# Designing a minibinder against KhpA

The target is the RNA-binding protein KhpA from Actinomycetota.

Target sequence: MDEGAQDITELVKGIVLALVDEPDQAEVTSVYEGETIIVSIQVTPDDVGKIIGRQGRIIKSIRTLARAASSLGDGEQVEVEVLD

Starting binder sequence: SREEKKIKLIDSAADIIPAILADYNGGVDVDEFKKAVKSTTDPEEQLELIKEKAKERVANEEDDDEDGFYKPEQLLKIFEAIIEEVKRFMKRLQ

Here is the predicted structure of the unmutated complex.
Amino acid sequence: MDEGAQDITELVKGIVLALVDEPDQAEVTSVYEGETIIVSIQVTPDDVGKIIGRQGRIIKSIRTLARAASSLGDGEQVEVEVLD
Amino acid sequence: SREEKKIKLIDSAADIIPAILADYNGGVDVDEFKKAVKSTTDPEEQLELIKEKAKERVANEEDDDEDGFYKPEQLLKIFEAIIEEVKRFMKRLQ
Repeated sequence: MDEGAQDITELVKGIVLALVDEPDQAEVTSVYEGETIIVSIQVTPDDVGKIIGRQGRIIKSIRTLARAASSLGDGEQVEVEVLD
Repeated sequence: SREEKKIKLIDSAADIIPAILADYNGGVDVDEFKKAVKSTTDPEEQLELIKEKAKERVANEEDDDEDGFYKPEQLLKIFEAIIEEVKRFMKRLQ
């Protein structure tokens, strides 16, 4: 059963694709570091600000959502990072 | 509990939409969004209320000098997509 990381990654990806101007260039992937899921977001440089938001409000909300989603699933620790 | 965890997920969705509005269209009262969500306990109804509140906020904006990153129709599309992704996630866990 590979529901945890895959489901969270798809949730984050769907949100990222909605926020950016170039969704075809956006990648959202995940790997395990120990028992923690690391979700990595890569978008074009012009779209990074749309993911971060002013004072980091959007990325903070995405992190909170991802952690809440993990709690509803397998309960694993989740970290979300924006590459660049 | 499972119900408690679903409430946390909905609460997090209730945070993202105002954050987008605040960053791109000016200030938004987050408590107003959360009050609407608390009027019901059904998760799918809560998500629809969040969406409805977001649409009201977009509809009430003046269109004169808004220099946000998104136009009103883009904001509505973004909010619909976010709500659909949360619904899809919850459906996978049924």

All structures and binding effects here are model predictions, and experiments might show something different.

1. What does R2->I/A19->F do to the starting binder, our first template? It is predicted to be harmless, with no gain, so the template stays. Both positions lie in binder helix 1. Position 2 only grazes target L72 with either side chain, and F19 rests against target R57 as alanine did, so the larger ring finds no new partner. Binder K6 loses its contact with target L72.

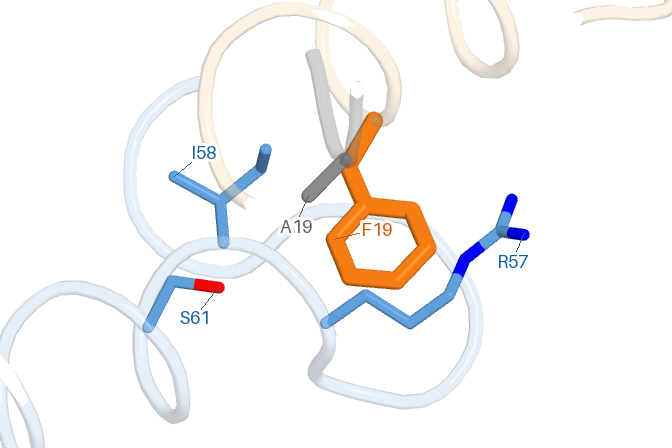
Binder A19->F, with the old side chain in gray, the new one in orange, and target R57, I58 and S61 in blue. Each close-up shows one of several predicted models, with close polar atoms joined by dashes; the description keeps to bonds found in a majority of the models.

2. What about removing a methyl group from helix 1 with A22->G? This substitution is expected to enhance affinity, and the design becomes the template. Alanine and glycine alike make only glancing contact with target R54 and R57, so the contacts do not explain the gain.

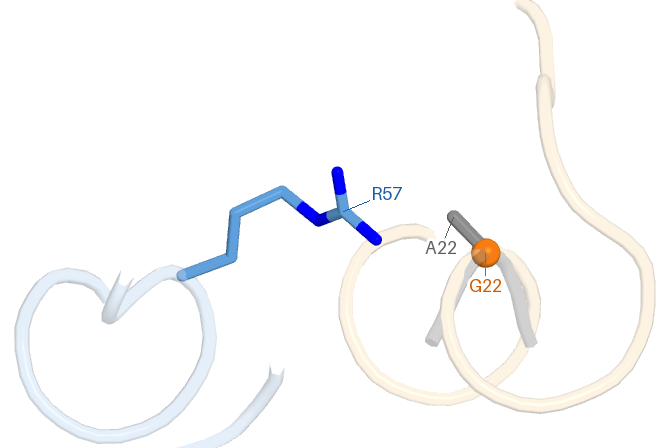
Binder A22->G beside target R57.

3. Does it matter if G27->D puts a negative charge in a binder loop? The design is level with the template by the score and is not kept. Neither residue holds a lasting contact with the target. Elsewhere, binder A19 gains contact with target I58, while the backbone of binder D23 loses its hydrogen bond to target R54.

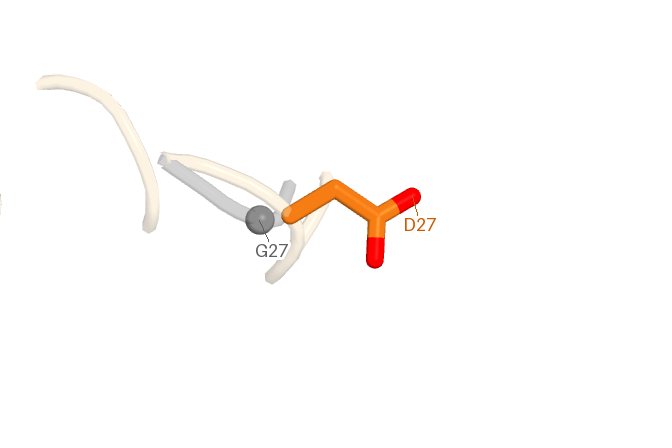
Binder G27->D, with no target residue near enough to draw.

4. What happens when D23->I replaces an acid in helix 1 with a branched hydrophobic residue? The change is predicted to be harmful, and D23 stays. The aspartate lies against target G53 and R54, hydrogen-bonds to the R54 backbone and forms a salt bridge with target R57. Its own backbone also bonds to R54. Isoleucine touches target R54 and I58 but makes none of these polar interactions, which suggests that nonpolar contact is a poor replacement at this target loop.

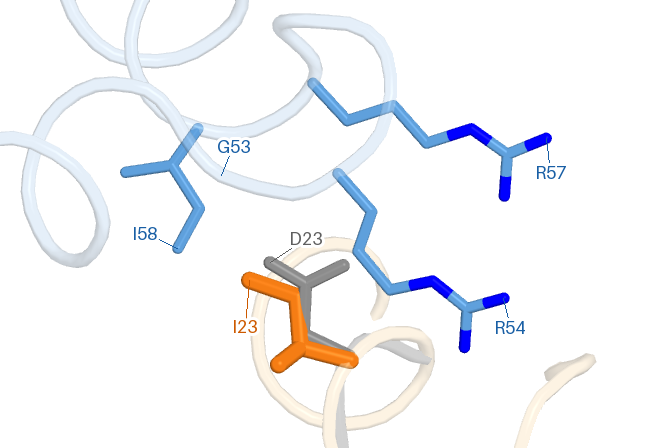
Binder D23->I with target G53, R54, R57 and I58.

5. How does R2->K, an exchange of basic residues at the start of helix 1, fare? Predicted affinity is about the same, and the template keeps R2. Lysine, like arginine, merely brushes target L72, so there appears to be little here for the exchange to disturb.

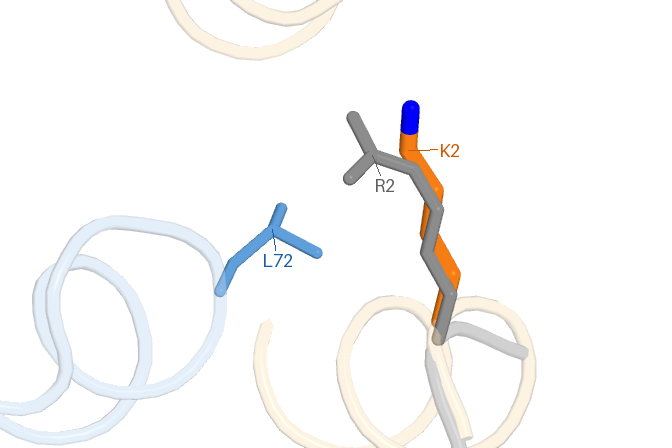
Binder R2->K near target L72.

6. What follows from I20->L/E85->R, which reshapes a side chain in helix 1 and reverses a charge in helix 4? The design is inferior by the score and is set aside. Binder position 20 still meets target L19 and I58, and position 85 still lies against target G14. Binder I78 gains contact with target L19, while binder D23 loses contact with target G53. Either the new shape or the new charge could be responsible, and the paired change cannot tell them apart.

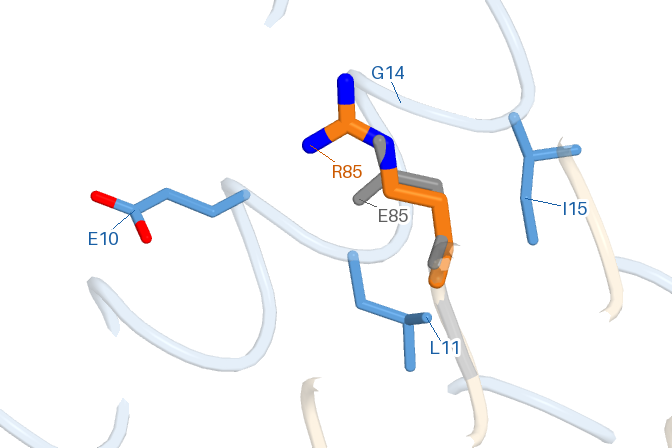
Binder E85->R with target E10, L11, G14 and I15.

7. How does an aromatic ring do at binder position 23, with D23->Y? It is expected to reduce affinity, so the template is unchanged. Tyrosine preserves the contacts with target G53 and R54, keeps the bond from its own backbone to R54, and reaches target I58. It lacks the aspartate's hydrogen bond to the R54 backbone and its salt bridge with target R57. Isoleucine lacks these too, which points to the carboxylate as the useful feature.

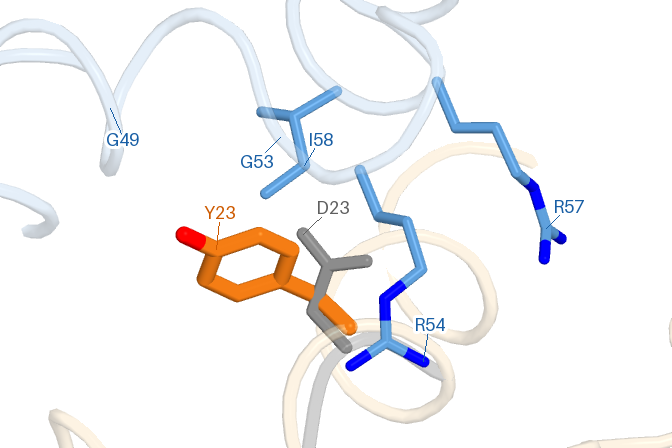
Binder D23->Y with target G49, G53, R54, R57 and I58.

8. And what of a tyrosine earlier in helix 1, with L9->Y? This design is superior by the score and becomes the template. Leucine sits against target L65, A68 and A69, and tyrosine keeps all of them while extending to target L72. The larger ring probably covers this hydrophobic helix face more fully. Elsewhere, binder R2 gains a hydrogen bond to the backbone of target L72 and binder A19 reaches target I58, while binder F69 leaves target G49.

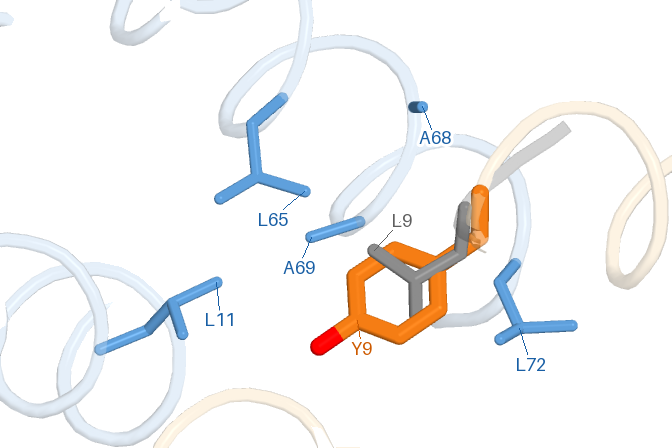
Binder L9->Y with target L11, L65, A68, A69 and L72.

9. What if A19->D/D23->A moves the acid one turn back along helix 1? The pair is predicted to be very harmful and is dropped. Binder D19 forms a salt bridge with target R57 and a hydrogen bond to target S61, in place of alanine's packing against R57 and I58. Binder A23 touches only target I58, giving up G53, R54 and the bond to the R54 backbone. Losing D23 is a likely contributor, given the other substitutions there, though a charge at position 19 may add its own cost.

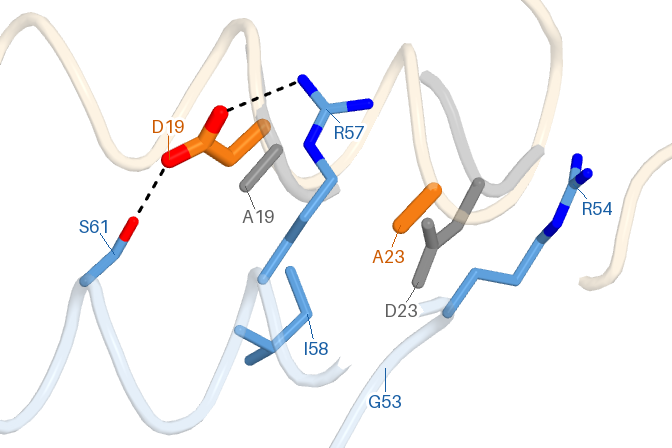
Binder A19->D/D23->A with target G53, R54, R57, I58 and S61.

10. What is the effect of I16->L/L93->H, in helices 1 and 4 respectively? Together they are expected to enhance affinity, and both enter the template. Binder L16 stays against target S61 and trades target L65 for I15. Binder H93 retains leucine's contacts with target L72 and G73, and also touches and hydrogen-bonds to target D7, a plausible fit for a polar ring between acidic and hydrophobic neighbors. Binder D65 gains a salt bridge with target R54, and binder F69 returns to target G49. Neither substitution can be credited alone.

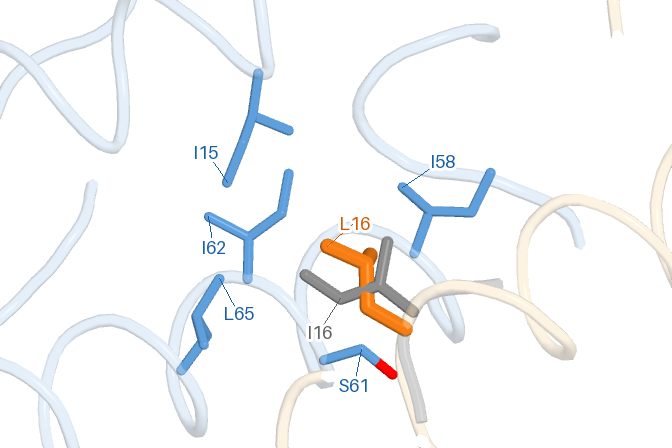
Binder I16->L with target I15, I58, S61, I62 and L65.

11. Does the choice of basic residue matter in helix 4, with R92->K? The substitution is predicted to be harmless but no better, so R92 stays. Arginine forms salt bridges with target D7 and E10, whereas lysine lies against D7 and pairs only with it. The bridge from binder D65 to target R54 also goes, as does the contact of binder H93 with target L72. A positive charge near D7 may be enough here.

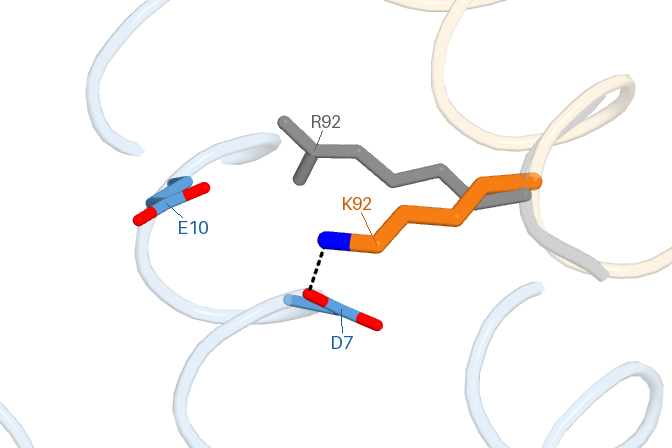
Binder R92->K with target D7 and E10.

12. What comes of enlarging a small residue in helix 1 with S12->Y? The design is expected to have reduced affinity and is not carried forward. Tyrosine keeps serine's contacts with target T64 and L65 and adds A68. However, binder R2 loses its hydrogen bond to the backbone of target L72, and binder D65 loses its bridge to target R54. That bridge also disappears in the previous design without a penalty, so a likelier explanation is that the ring is too bulky for a close approach between the helices.

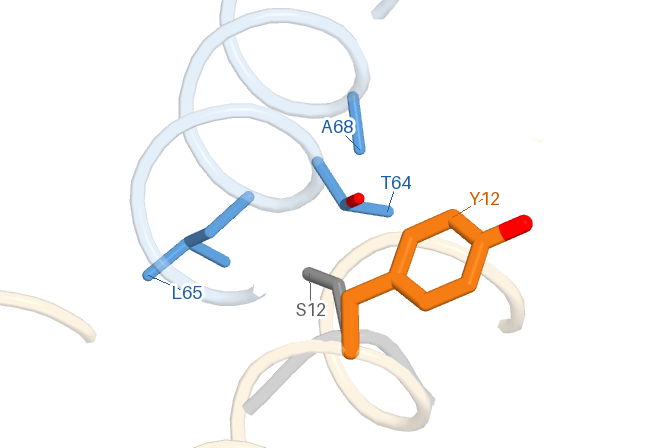
Binder S12->Y with target T64, L65 and A68.

13. How does the binder respond to F89->P in helix 4? The design is far inferior by the score, and F89 stays. Phenylalanine nestles among target D7, I8, L11, A69 and L72, while proline makes no stable contact, and the binder shifts on the target. Binder D23 gains a salt bridge with target R57, and binder Y70 and Q74 bond to the backbones of target K50 and A18, respectively. Meanwhile, binder R2, L16 and I20 lose their respective links to target L72, I15 and L19. The missing ring probably matters, and proline may also distort the helix because it lacks a backbone amide hydrogen.

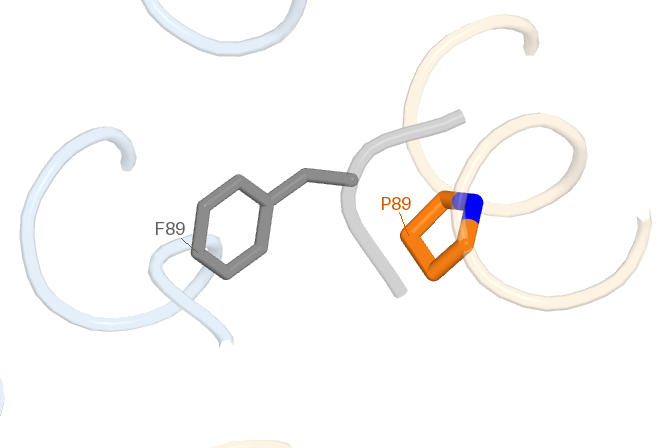
Binder F89->P, with the template laid onto this design's pose and no target residue drawn.

14. What do the helix 1 substitutions A13->G/I20->E do? They are expected to reduce affinity sharply, and the template stands. In the template, binder A13 only skims target L65, while binder I20 sits against target L19 and I58. The new design cannot be placed on the target with confidence, so its contacts are unknown. A charge facing those hydrophobic residues could be costly, and glycine could loosen the helix, but these effects cannot be separated.

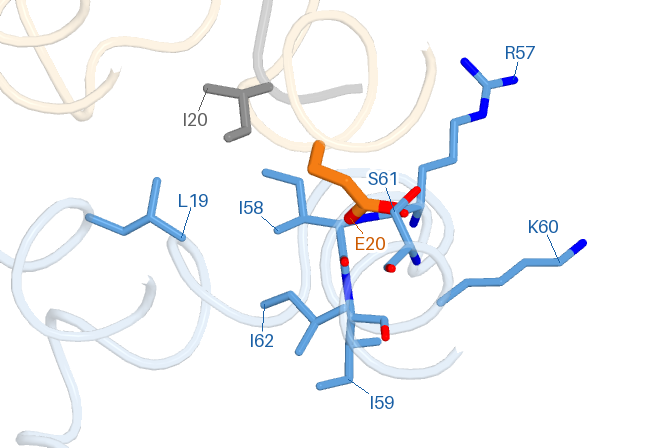
Binder I20->E, laid onto the template's pose, with target residues including L19, R57, I58 and I62.

15. What happens with A81->G/R92->K, both in helix 4? The design roughly ties with the template by the score and is not adopted. Binder A81 has only a marginal contact with target A18, and glycine has no persistent one. Binder K92 again holds target D7 without E10, and binder D65 and H93 lose the same contacts as with R92->K alone. The similar result suggests that the methyl group at position 81 contributes little.

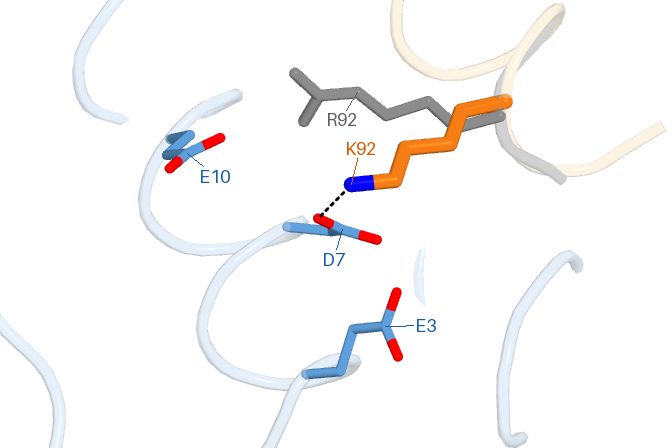
Binder R92->K with target E3, D7 and E10.

16. Does adding a hydroxyl group in a binder loop, with F69->Y, make a difference? It is predicted to be neutral, and F69 is retained. Phenylalanine touches target G49 and K50, while tyrosine touches only K50. The salt bridge between binder D65 and target R54 is again lost at no evident cost.

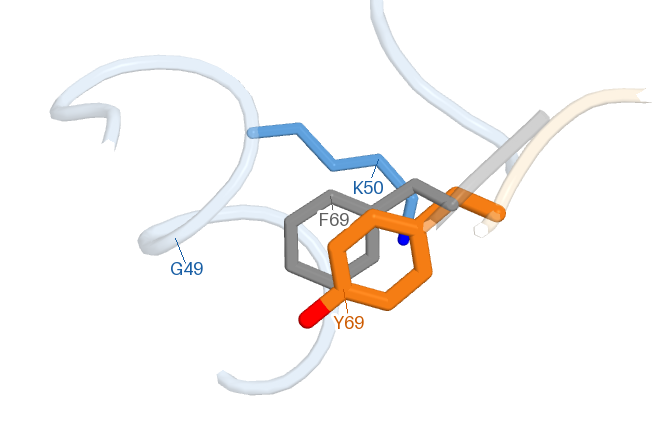
Binder F69->Y with target G49 and K50.

The best design overall is design 10, which carries L9->Y/I16->L/A22->G/L93->H. It is far superior to the starting binder by the score, and its interface is predicted with confidence.

Final binder sequence: SREEKKIKYIDSAADLIPAILGDYNGGVDVDEFKKAVKSTTDPEEQLELIKEKAKERVANEEDDDEDGFYKPEQLLKIFEAIIEEVKRFMKRHQ

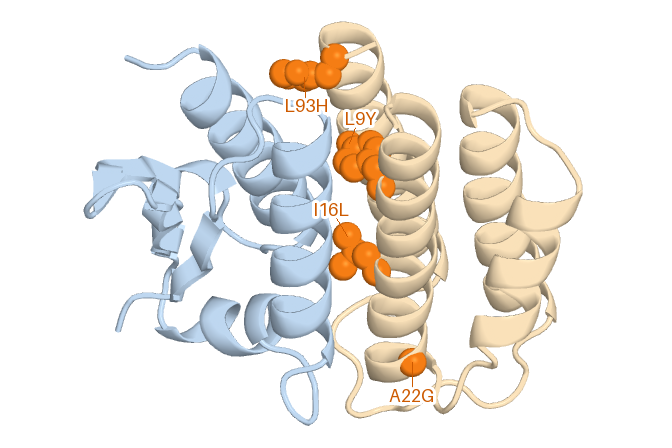
The whole final complex, with the target in pale blue, the binder in pale orange, and the side chains that differ from the start as orange spheres.

The predictions favor a binder that covers the hydrophobic faces of the KhpA helices and offers polar partners at their edges. Aromatic rings suit binder position 9, against target L65, A68, A69 and L72, and position 89, against target I8, L11, A69 and L72. Aliphatic side chains at binder positions 16 and 20 cover target I15, L19 and I58, although substitutions at these positions are seen only in pairs.

At the edges, the predictions favor aspartate at binder position 23, where it can bond to the backbone of target R54, and either arginine or lysine at position 92, near target D7. Binder H93 also bonds to D7 and is favored together with L16. Glycine is preferred to alanine at binder position 22, for reasons the contacts do not reveal, while positions 2, 27, 69 and 81 tolerate the substitutions tried.

The predictions argue against replacing binder D23 with a hydrophobic or aromatic residue, putting a bulky ring at position 12, or placing proline at position 89. They also disfavor I20->L/E85->R and, more strongly, A19->D/D23->A and A13->G/I20->E. Reaching another target residue is not enough in itself: tyrosine does so at binder positions 9, 12 and 23, yet it is expected to enhance affinity only at position 9.